# A minibinder against a GLPGLI family protein

The target is a GLPGLI family protein from Cytophagia, and the sequence used may be a single domain of it.

Target sequence: MKKITLSLLLIGSLLQAFGQQNEGIVLYDQKINMHKRMQDESMKAMVPEFRTNKMQLLIRATESLFKAAAQPNEEEENTDGNGNTVQMVIRVPQNETYRNYETQKSVELRELAGQKFLIEDTLRRMPWKLAGDTKKIQGYECMKATMTNKVNNQPIVAWFTEAIPVPSGPAGFGGLPGLILEVDVNDGDMLYTLTKAEFKKLAAADIKLPSGGKKITEAEFTKKRDEFMKEMGGQGGIRIIRN

Starting minibinder, 74 residues: MKLNIIIFENEIEAEIYDDNGKPLAIISLSFKNKISEKEKLKKLVKYLKKYGIRRFPDKEEFEEIIEKLEKMIE

Backbone model:
Amino acid sequence: MKKITLSLLLIGSLLQAFGQQNEGIVLYDQKINMHKRMQDESMKAMVPEFRTNKMQLLIRATESLFKAAAQPNEEEENTDGNGNTVQMVIRVPQNETYRNYETQKSVELRELAGQKFLIEDTLRRMPWKLAGDTKKIQGYECMKATMTNKVNNQPIVAWFTEAIPVPSGPAGFGGLPGLILEVDVNDGDMLYTLTKAEFKKLAAADIKLPSGGKKITEAEFTKKRDEFMKEMGGQGGIRIIRN
Amino acid sequence: MKLNIIIFENEIEAEIYDDNGKPLAIISLSFKNKISEKEKLKKLVKYLKKYGIRRFPDKEEFEEIIEKLEKMIE
């Protein structure tokens, strides 16, 4: 009798832990399809179909921070025949995207041309259309939502679950009545897929607002990027700067 | 594909962009010895060749931009 009662209490405690699914760390694979734009089959054999970046989404109530997950850089050190030592590091840009759906605040840190920019703005509603489609993703019942990115006319498909009742998602996608577990950008060109969700309490300090870089508007950043790309195109795709 | 190359006293960096301005990768070479700008660029070409094929799916575009860079060094 007492041993059976104790076992039921232990089971009940485990079920309560799973019932608090609105705060924690969500891991995604960002998969870039390397083959979709290739026309030469022999080149496909030389390149993996997907290039995968590990991403994380920290969620706490109606706020979230999206950034690269910890992963090792590619590093190499060599000494040539003249005794010159070279250290090589390959990295990806460290962009950060903060969203607060209660205050409608957006803060992004972006790299461009060796500089970091801090973009603060009001979070705008994304024009999602709910489709009737459903599927399970890692045991979560998900609904399909679609939109078109107005900047580049790319179709976006998201799958979200109301079982995780936060309006957050990867790469700044959000505003649905549940966590986005999967995003398809431009018919499979880039996929975000859930790999793990760890629900636990986060301190306010765990979700740090992006900081550093030069404060700039979205419009000013777009103008700088377009000017930079135009300059590079006019120089045959290579720009050399001496500091 | 576009390359933005930044030359420092003891370092050279290549920022690699797609045609839409999205940064794809950054390769940084640090030198413990002082070497000429021309030698920094030659080392950069070596590492771009070594690592570039597996990261950039358009081999012809990659080879064209490396050839342009080599001509600019000469």

The site includes the target strands around Thr85–Arg91 and Ile238–Arg242, which pair backbone to backbone with the binder's third and first strands, respectively. Nearby lie the target's acidic Glu74, Glu76 and Asp80 and its methionine-rich stretch from Met34 to Met46. All structures here are computed, and every verdict on binding is a prediction drawn from a modelled interface. Swaps always refer to the binder, and each trial is compared with the running best.

## The first strand and the methionine-rich stretch

Trial 1, Ile7Val, leaves computed binding about level. In the first strand, isoleucine packs against target Ile240 and Arg242. The shorter valine gives this up but keeps the backbone hydrogen bonds to target Ile241 and Asn243, which may matter more here. The starting design remains the running best.

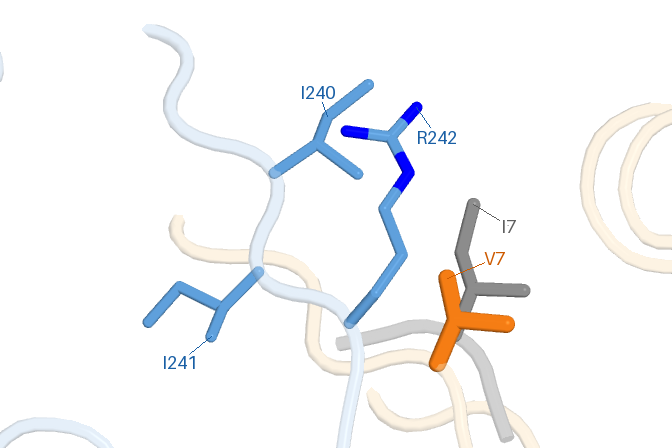
Ile7Val beside target Ile240, Ile241 and Arg242, with the old side chain gray, the new one orange and target residues blue. Throughout, dashed lines are the polar contacts of just the one model drawn; some don't hold up in repeat predictions, and the text doesn't count them.

Trial 2, Pro57Ala, ranks about the same and is not kept. The loop proline rests on target Met34 and Met38, whereas alanine only grazes them, so this packing seems to contribute little.

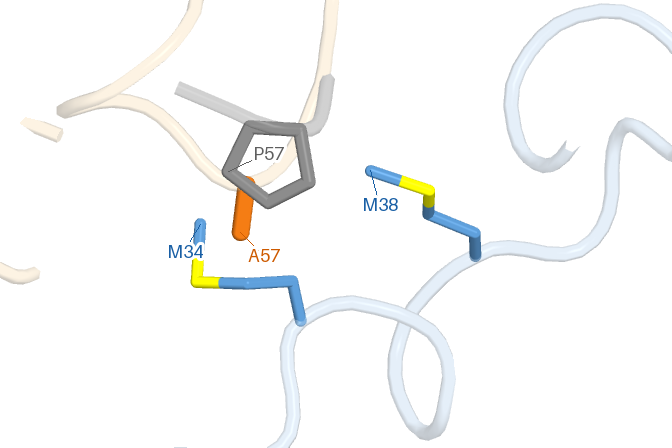
Pro57Ala with target Met34 and Met38.

Trial 3, Ile53Leu, makes no appreciable difference to predicted binding. This first-helix residue goes from brushing target Val47 to having no lasting contact, so there is probably little to lose. Isoleucine stays.

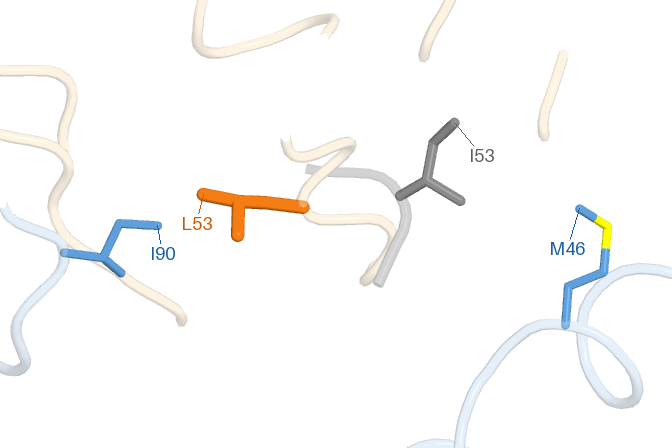
Ile53Leu with target Met46 and Ile90.

Trial 4, Phe8Lys, is predicted to bind better and becomes the running best. In the first strand, phenylalanine lies against target Asn243, which lysine scarcely reaches. The contacts do not explain the gain, though a charged side chain may suit this polar edge better than an aromatic ring.

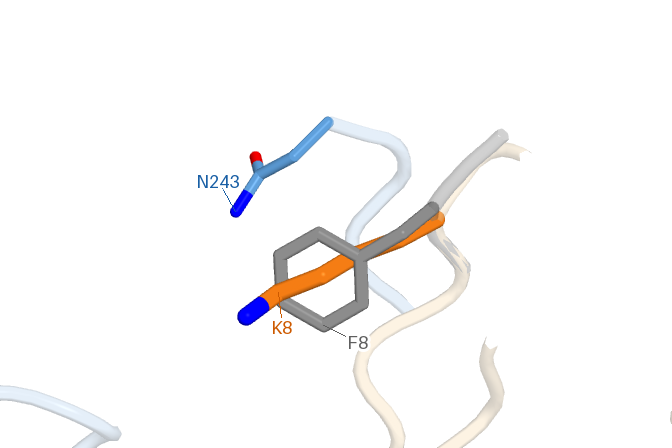
Phe8Lys with target Asn243.

## The binder's helices and their surroundings

Trial 5 combines Leu24Gln and Ile65His, and computed binding goes down. Third-strand position 24 is marginal with either side chain. In the second helix, histidine keeps isoleucine's contact with target Ile238 but loses Gly237. A polar ring may suit that nonpolar surface poorly, but the swaps are not tested separately, and both are dropped.

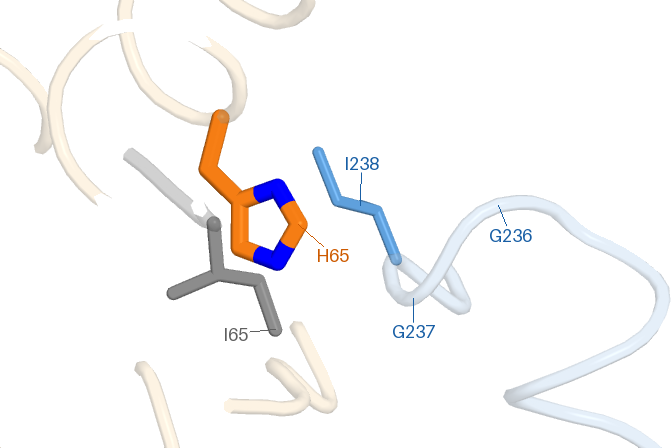
Ile65His with target Gly236, Gly237 and Ile238.

Trial 6, Lys68Arg, scores level with the running best. Both second-helix side chains hydrogen-bond to the backbone of target Gly236, and arginine adds packing on Gly236 and Ile238. Either long, basic residue apparently serves, and lysine is retained.

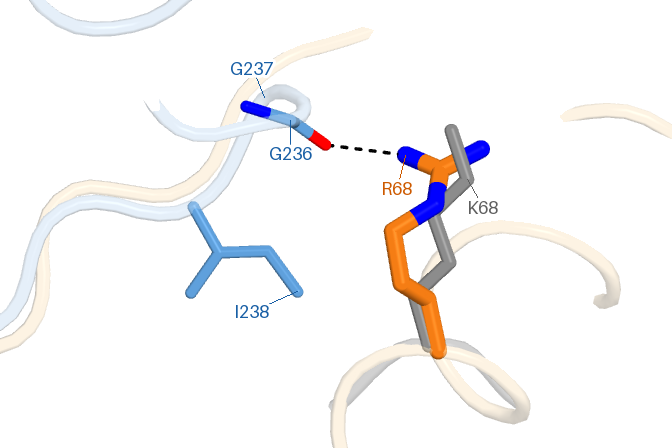
Lys68Arg with target Gly236, Gly237 and Ile238.

Trial 7 makes Asp18Phe, Glu37Leu, Arg54Pro and Asp58Ile, and ranks worse. Phe18 gains packing on target Ile32 and Pro54 on target Met38, while Ile58 finds no steady partner. Leu37 forfeits the first helix's salt bridge to target Arg242. That loss, or a proline disturbing the same helix, could outweigh the new packing. None is carried forward.

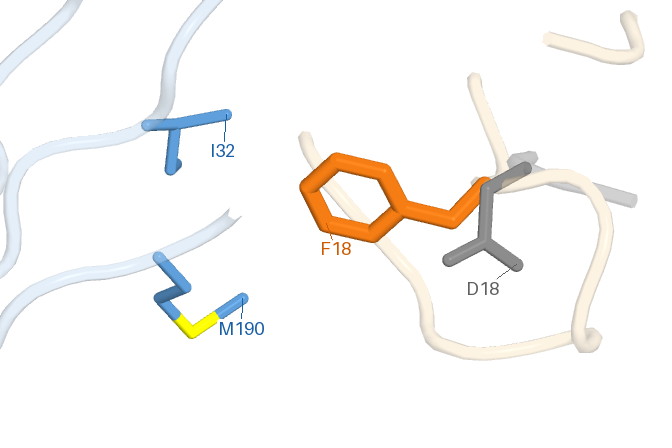
Asp18Phe with target Ile32 and Met190.

With Asn20Ala, Ile35Leu, Tyr47Ala and Ile53Leu, trial 8 is predicted to bind far worse and is discarded. Ala20 and Leu53 shed only faint contacts, and Leu35 settles against target Asn84. In the first helix, Tyr47 hydrogen-bonds to target Asn78 and packs on Met88, whereas alanine has no hydroxyl and hardly reaches the methionine. This is the likeliest cause, although it is not isolated.

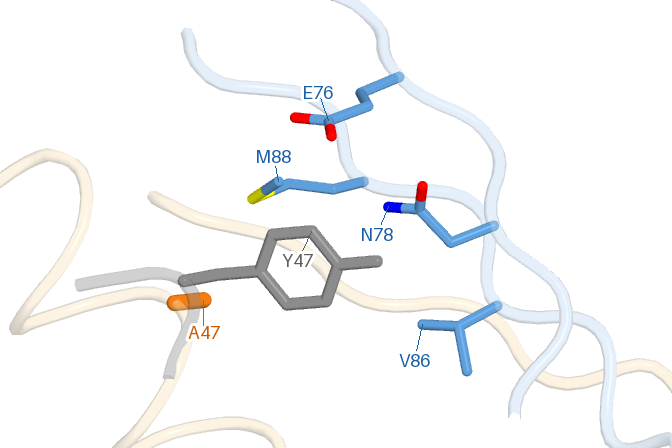
Tyr47Ala with target Glu76, Asn78, Val86 and Met88.

Trial 9 introduces Lys32Ser, Tyr51Lys, Arg55Tyr and Pro57Phe, and scores above the running best, which it replaces. Ser32 keeps the backbone pairing with target Thr85 and adds a side-chain hydrogen bond to that backbone. Lys51 trades tyrosine's hydrogen bond to target Glu76 and packing on Met88 for salt bridges to Glu74 and Glu76.

Tyr55 packs on target Arg51 without arginine's like charge, and binder Arg54 takes over the bridge that Arg55 made to target Glu74. Phe57 spreads across target Met34, Arg37 and Met38. Better charge matching is a plausible explanation, but no single swap can claim the gain.

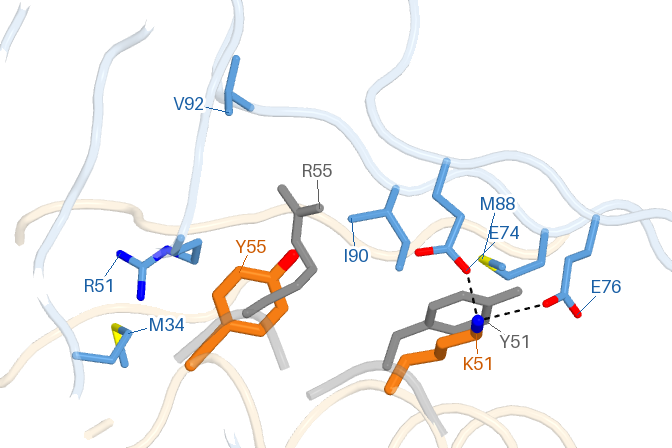
Tyr51Lys and Arg55Tyr with target residues including Arg51, Glu74, Glu76, Met88 and Ile90.

## The paired strands and neighbouring loops

Trial 10, Ser30Tyr, is predicted to bind worse and is not kept. In the third strand, tyrosine preserves the backbone pairing with target Gln87 and adds packing on Val89. Elsewhere, however, binder Lys51 and Arg54 lose their salt bridges to target Glu74, and Lys51 leaves target Ile90. These losses may outweigh the local gain.

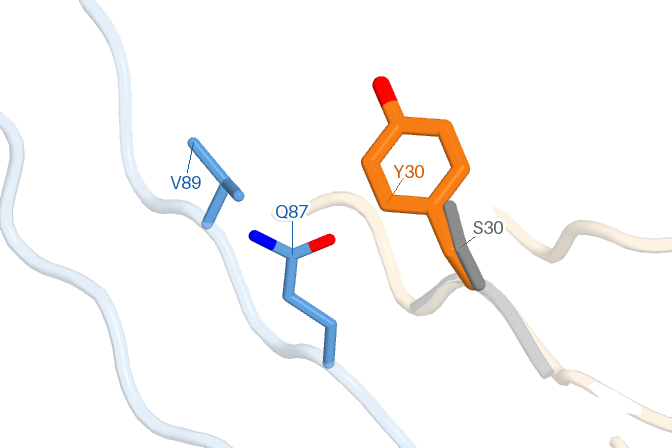
Ser30Tyr with target Gln87 and Val89.

Trial 11, comprising Ile6Val, Glu13Arg, Phe57Lys and Lys59Met, ranks about level. Strand positions 6 and 13 remain peripheral. Lys57 exchanges phenylalanine's packing for contact and backbone pairing with target Gln39. Met59 shifts from target Met46 to Met43 and makes a backbone hydrogen bond to Asp40. The exchanges seem to balance, and the running best stands.

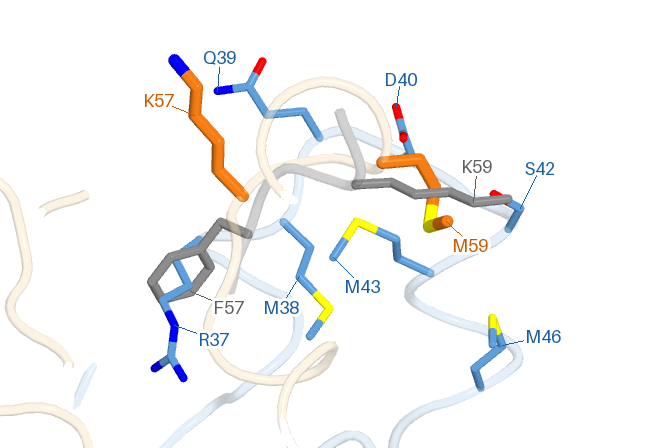
Phe57Lys and Lys59Met with target residues including Met38, Gln39, Asp40, Met43 and Met46.

In trial 12, Lys43Leu and Arg54Pro send computed binding down sharply. Both remove first-helix salt bridges, from Lys43 to target Asp80 and from Arg54 to target Glu74. Packing on target Val86 also fades, for both position 43 and binder Leu29. Uncharged residues probably suit this acidic surface poorly, and proline may again distort the helix. Neither swap is kept.

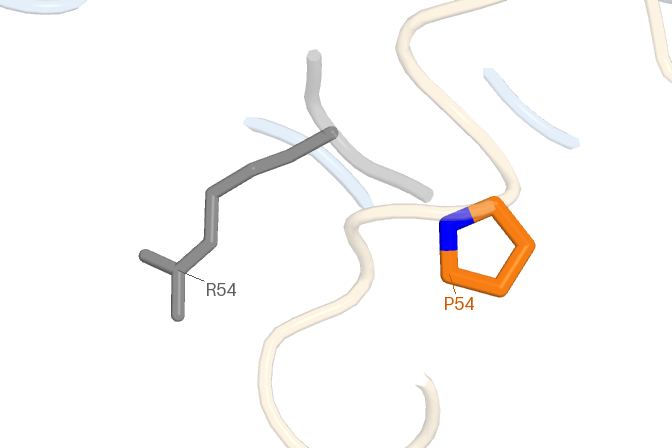
Arg54Pro, with the old binder laid onto the new pose and no target residue close enough to be drawn.

Trial 13 brings Ile5Val, Lys8Arg, Ser28Glu and Phe56Ile, and scores below the running best. Val5 retains the strand pairing and packing on target Ile240, and Arg8 stays peripheral. Glu28 gains a salt bridge to target Arg91, and Ile56 packs on target Met43. Apart from binder Leu29 leaving target Val86, the contacts offer little explanation. The set is dropped.

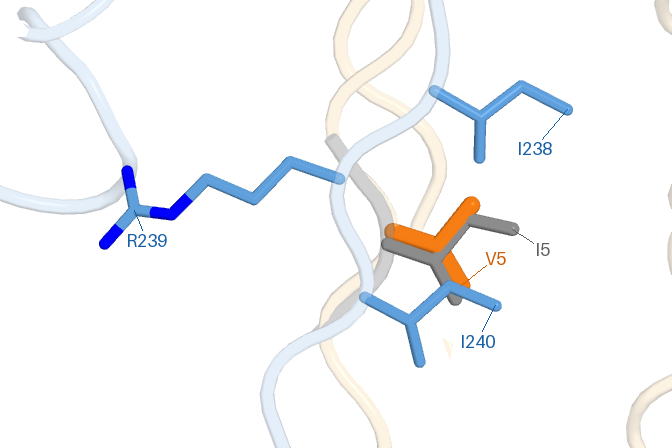
Ile5Val with target Ile238, Arg239 and Ile240.

Trial 14 pairs Glu9Asp with Ser30Tyr and ranks worse, so neither is adopted. The shorter Asp9 loses a faint loop contact with target Asn243. Tyr30 again packs on target Val89, and the same links to target Glu74 and Ile90 disappear, suggesting a repeat of trial 10.

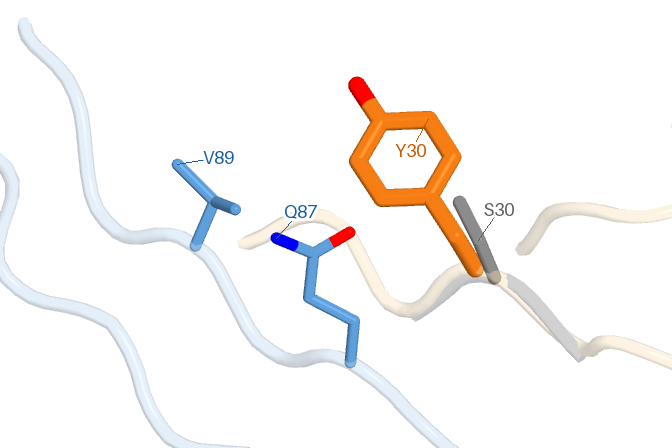
Ser30Tyr with target Gln87 and Val89.

For trial 15, Asp18His with Ile26Leu, predicted binding is far worse. Loop position 18 still just brushes target Met229, and Leu26 keeps the pairing with target Arg91 and the packing on Arg91 and Pro93. The contacts do not account for the drop. Isoleucine's preference for strands or a structural role for the aspartate might, and both original residues stay.

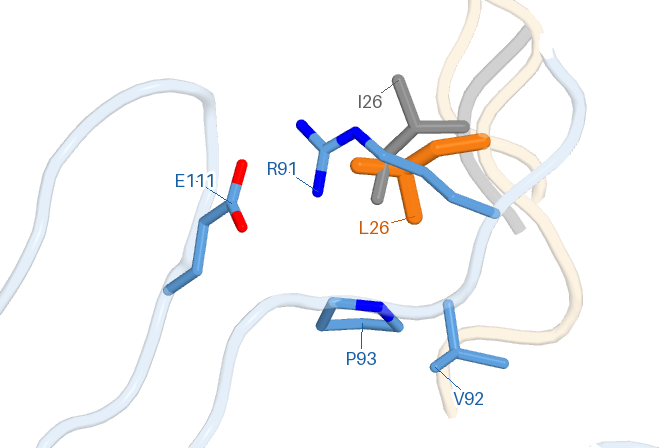
Ile26Leu with target Arg91, Val92, Pro93 and Glu111.

Trial 16 makes Leu3Phe, Ser28Lys, Lys59Arg and Leu69Ile, and computed binding falls. Phe3 and Lys28 keep their strands' backbone bonds. Arg59 moves from target Met46 to Met43 and gains a salt bridge to Asp40. In the second helix, Ile69 largely loses leucine's packing on target Ile238, a possible but unisolated cause. The running best is unchanged.

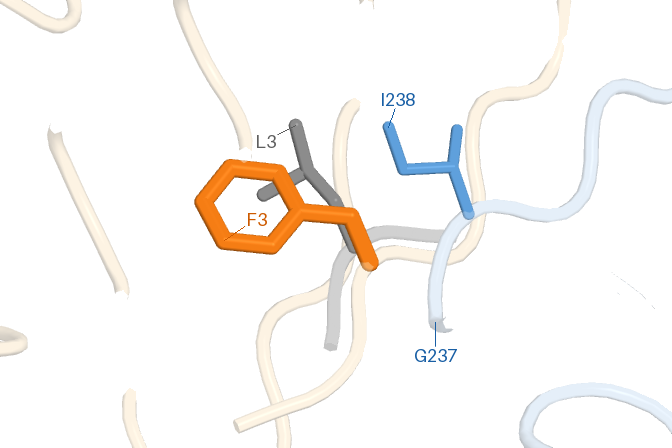
Leu3Phe with target Gly237 and Ile238.

Trial 17 joins Pro23Leu to Ser30Tyr, is predicted to bind better, and becomes the running best. The loop proline packs on target Pro93, while the longer leucine also reaches Glu111. Tyr30 covers target Val89, this time without loss of the bridges to Glu74. Because Ser30Tyr alone ranks worse, Pro23Leu makes the difference, though whether it would help without the tyrosine is untested.

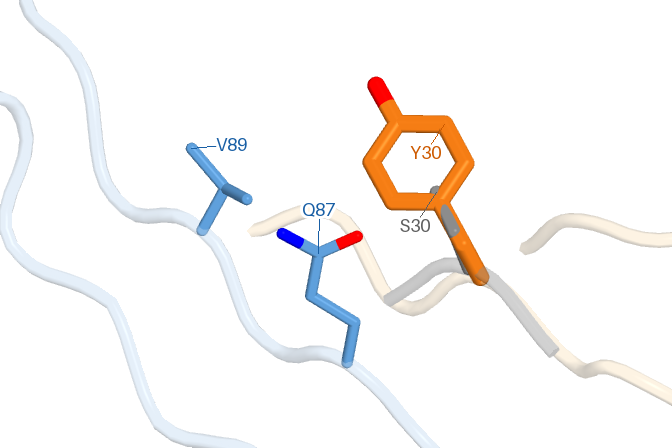
Ser30Tyr with target Gln87 and Val89.

## The complete interface

The best design overall comes from trial 17 and carries Phe8Lys, Pro23Leu, Ser30Tyr, Lys32Ser, Tyr51Lys, Arg55Tyr and Pro57Phe. It ranks far better than the start, with a confidently predicted interface.

Final sequence: MKLNIIIKENEIEAEIYDDNGKLLAIISLYFSNKISEKEKLKKLVKYLKKKGIRYFFDKEEFEEIIEKLEKMIE

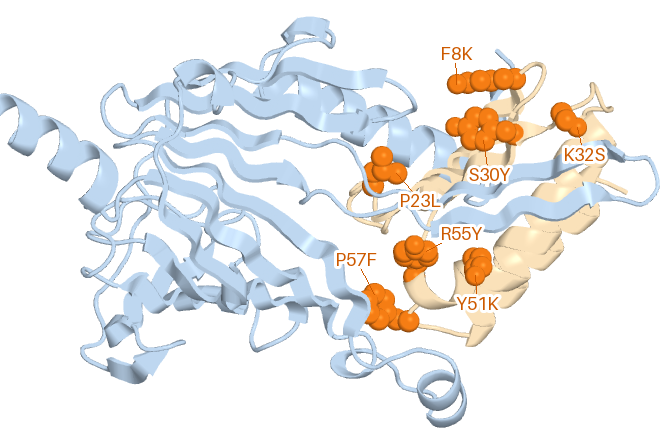
The whole final complex, with the target pale blue, the binder pale orange and side chains that differ from the start as orange spheres.

The predictions favor a binder that pairs with both target strands, through binder positions 3, 5 and 7 on one side and 26, 28, 30 and 32 on the other. Nonpolar side chains accompany this pairing: binder Ile26, Ile27 and Leu29 lie along the target's Val86–Pro93 stretch, and Ile65, Leu69 and Met72 gather on target Ile238. At the margins, the models favor lysine over phenylalanine at binder position 8, and leucine at 23 alongside tyrosine at 30.

In the first helix, the favored pattern is complementary charge, although the evidence comes largely from grouped swaps. Binder Lys50, Lys51 and Arg54 meet target Glu74 and Glu76, binder Glu37 meets target Arg242, and an uncharged Tyr55 faces target Arg51. Binder Tyr47 supplies both a hydroxyl for target Asn78 and a ring for Met88.

The predictions argue against shrinking binder Tyr47, putting proline at 54, or making Glu37 or Lys43 nonpolar. They also advise caution at Asp18, Ile26 and Ser28, and against adding a local contact at the expense of the salt bridges to target Glu74.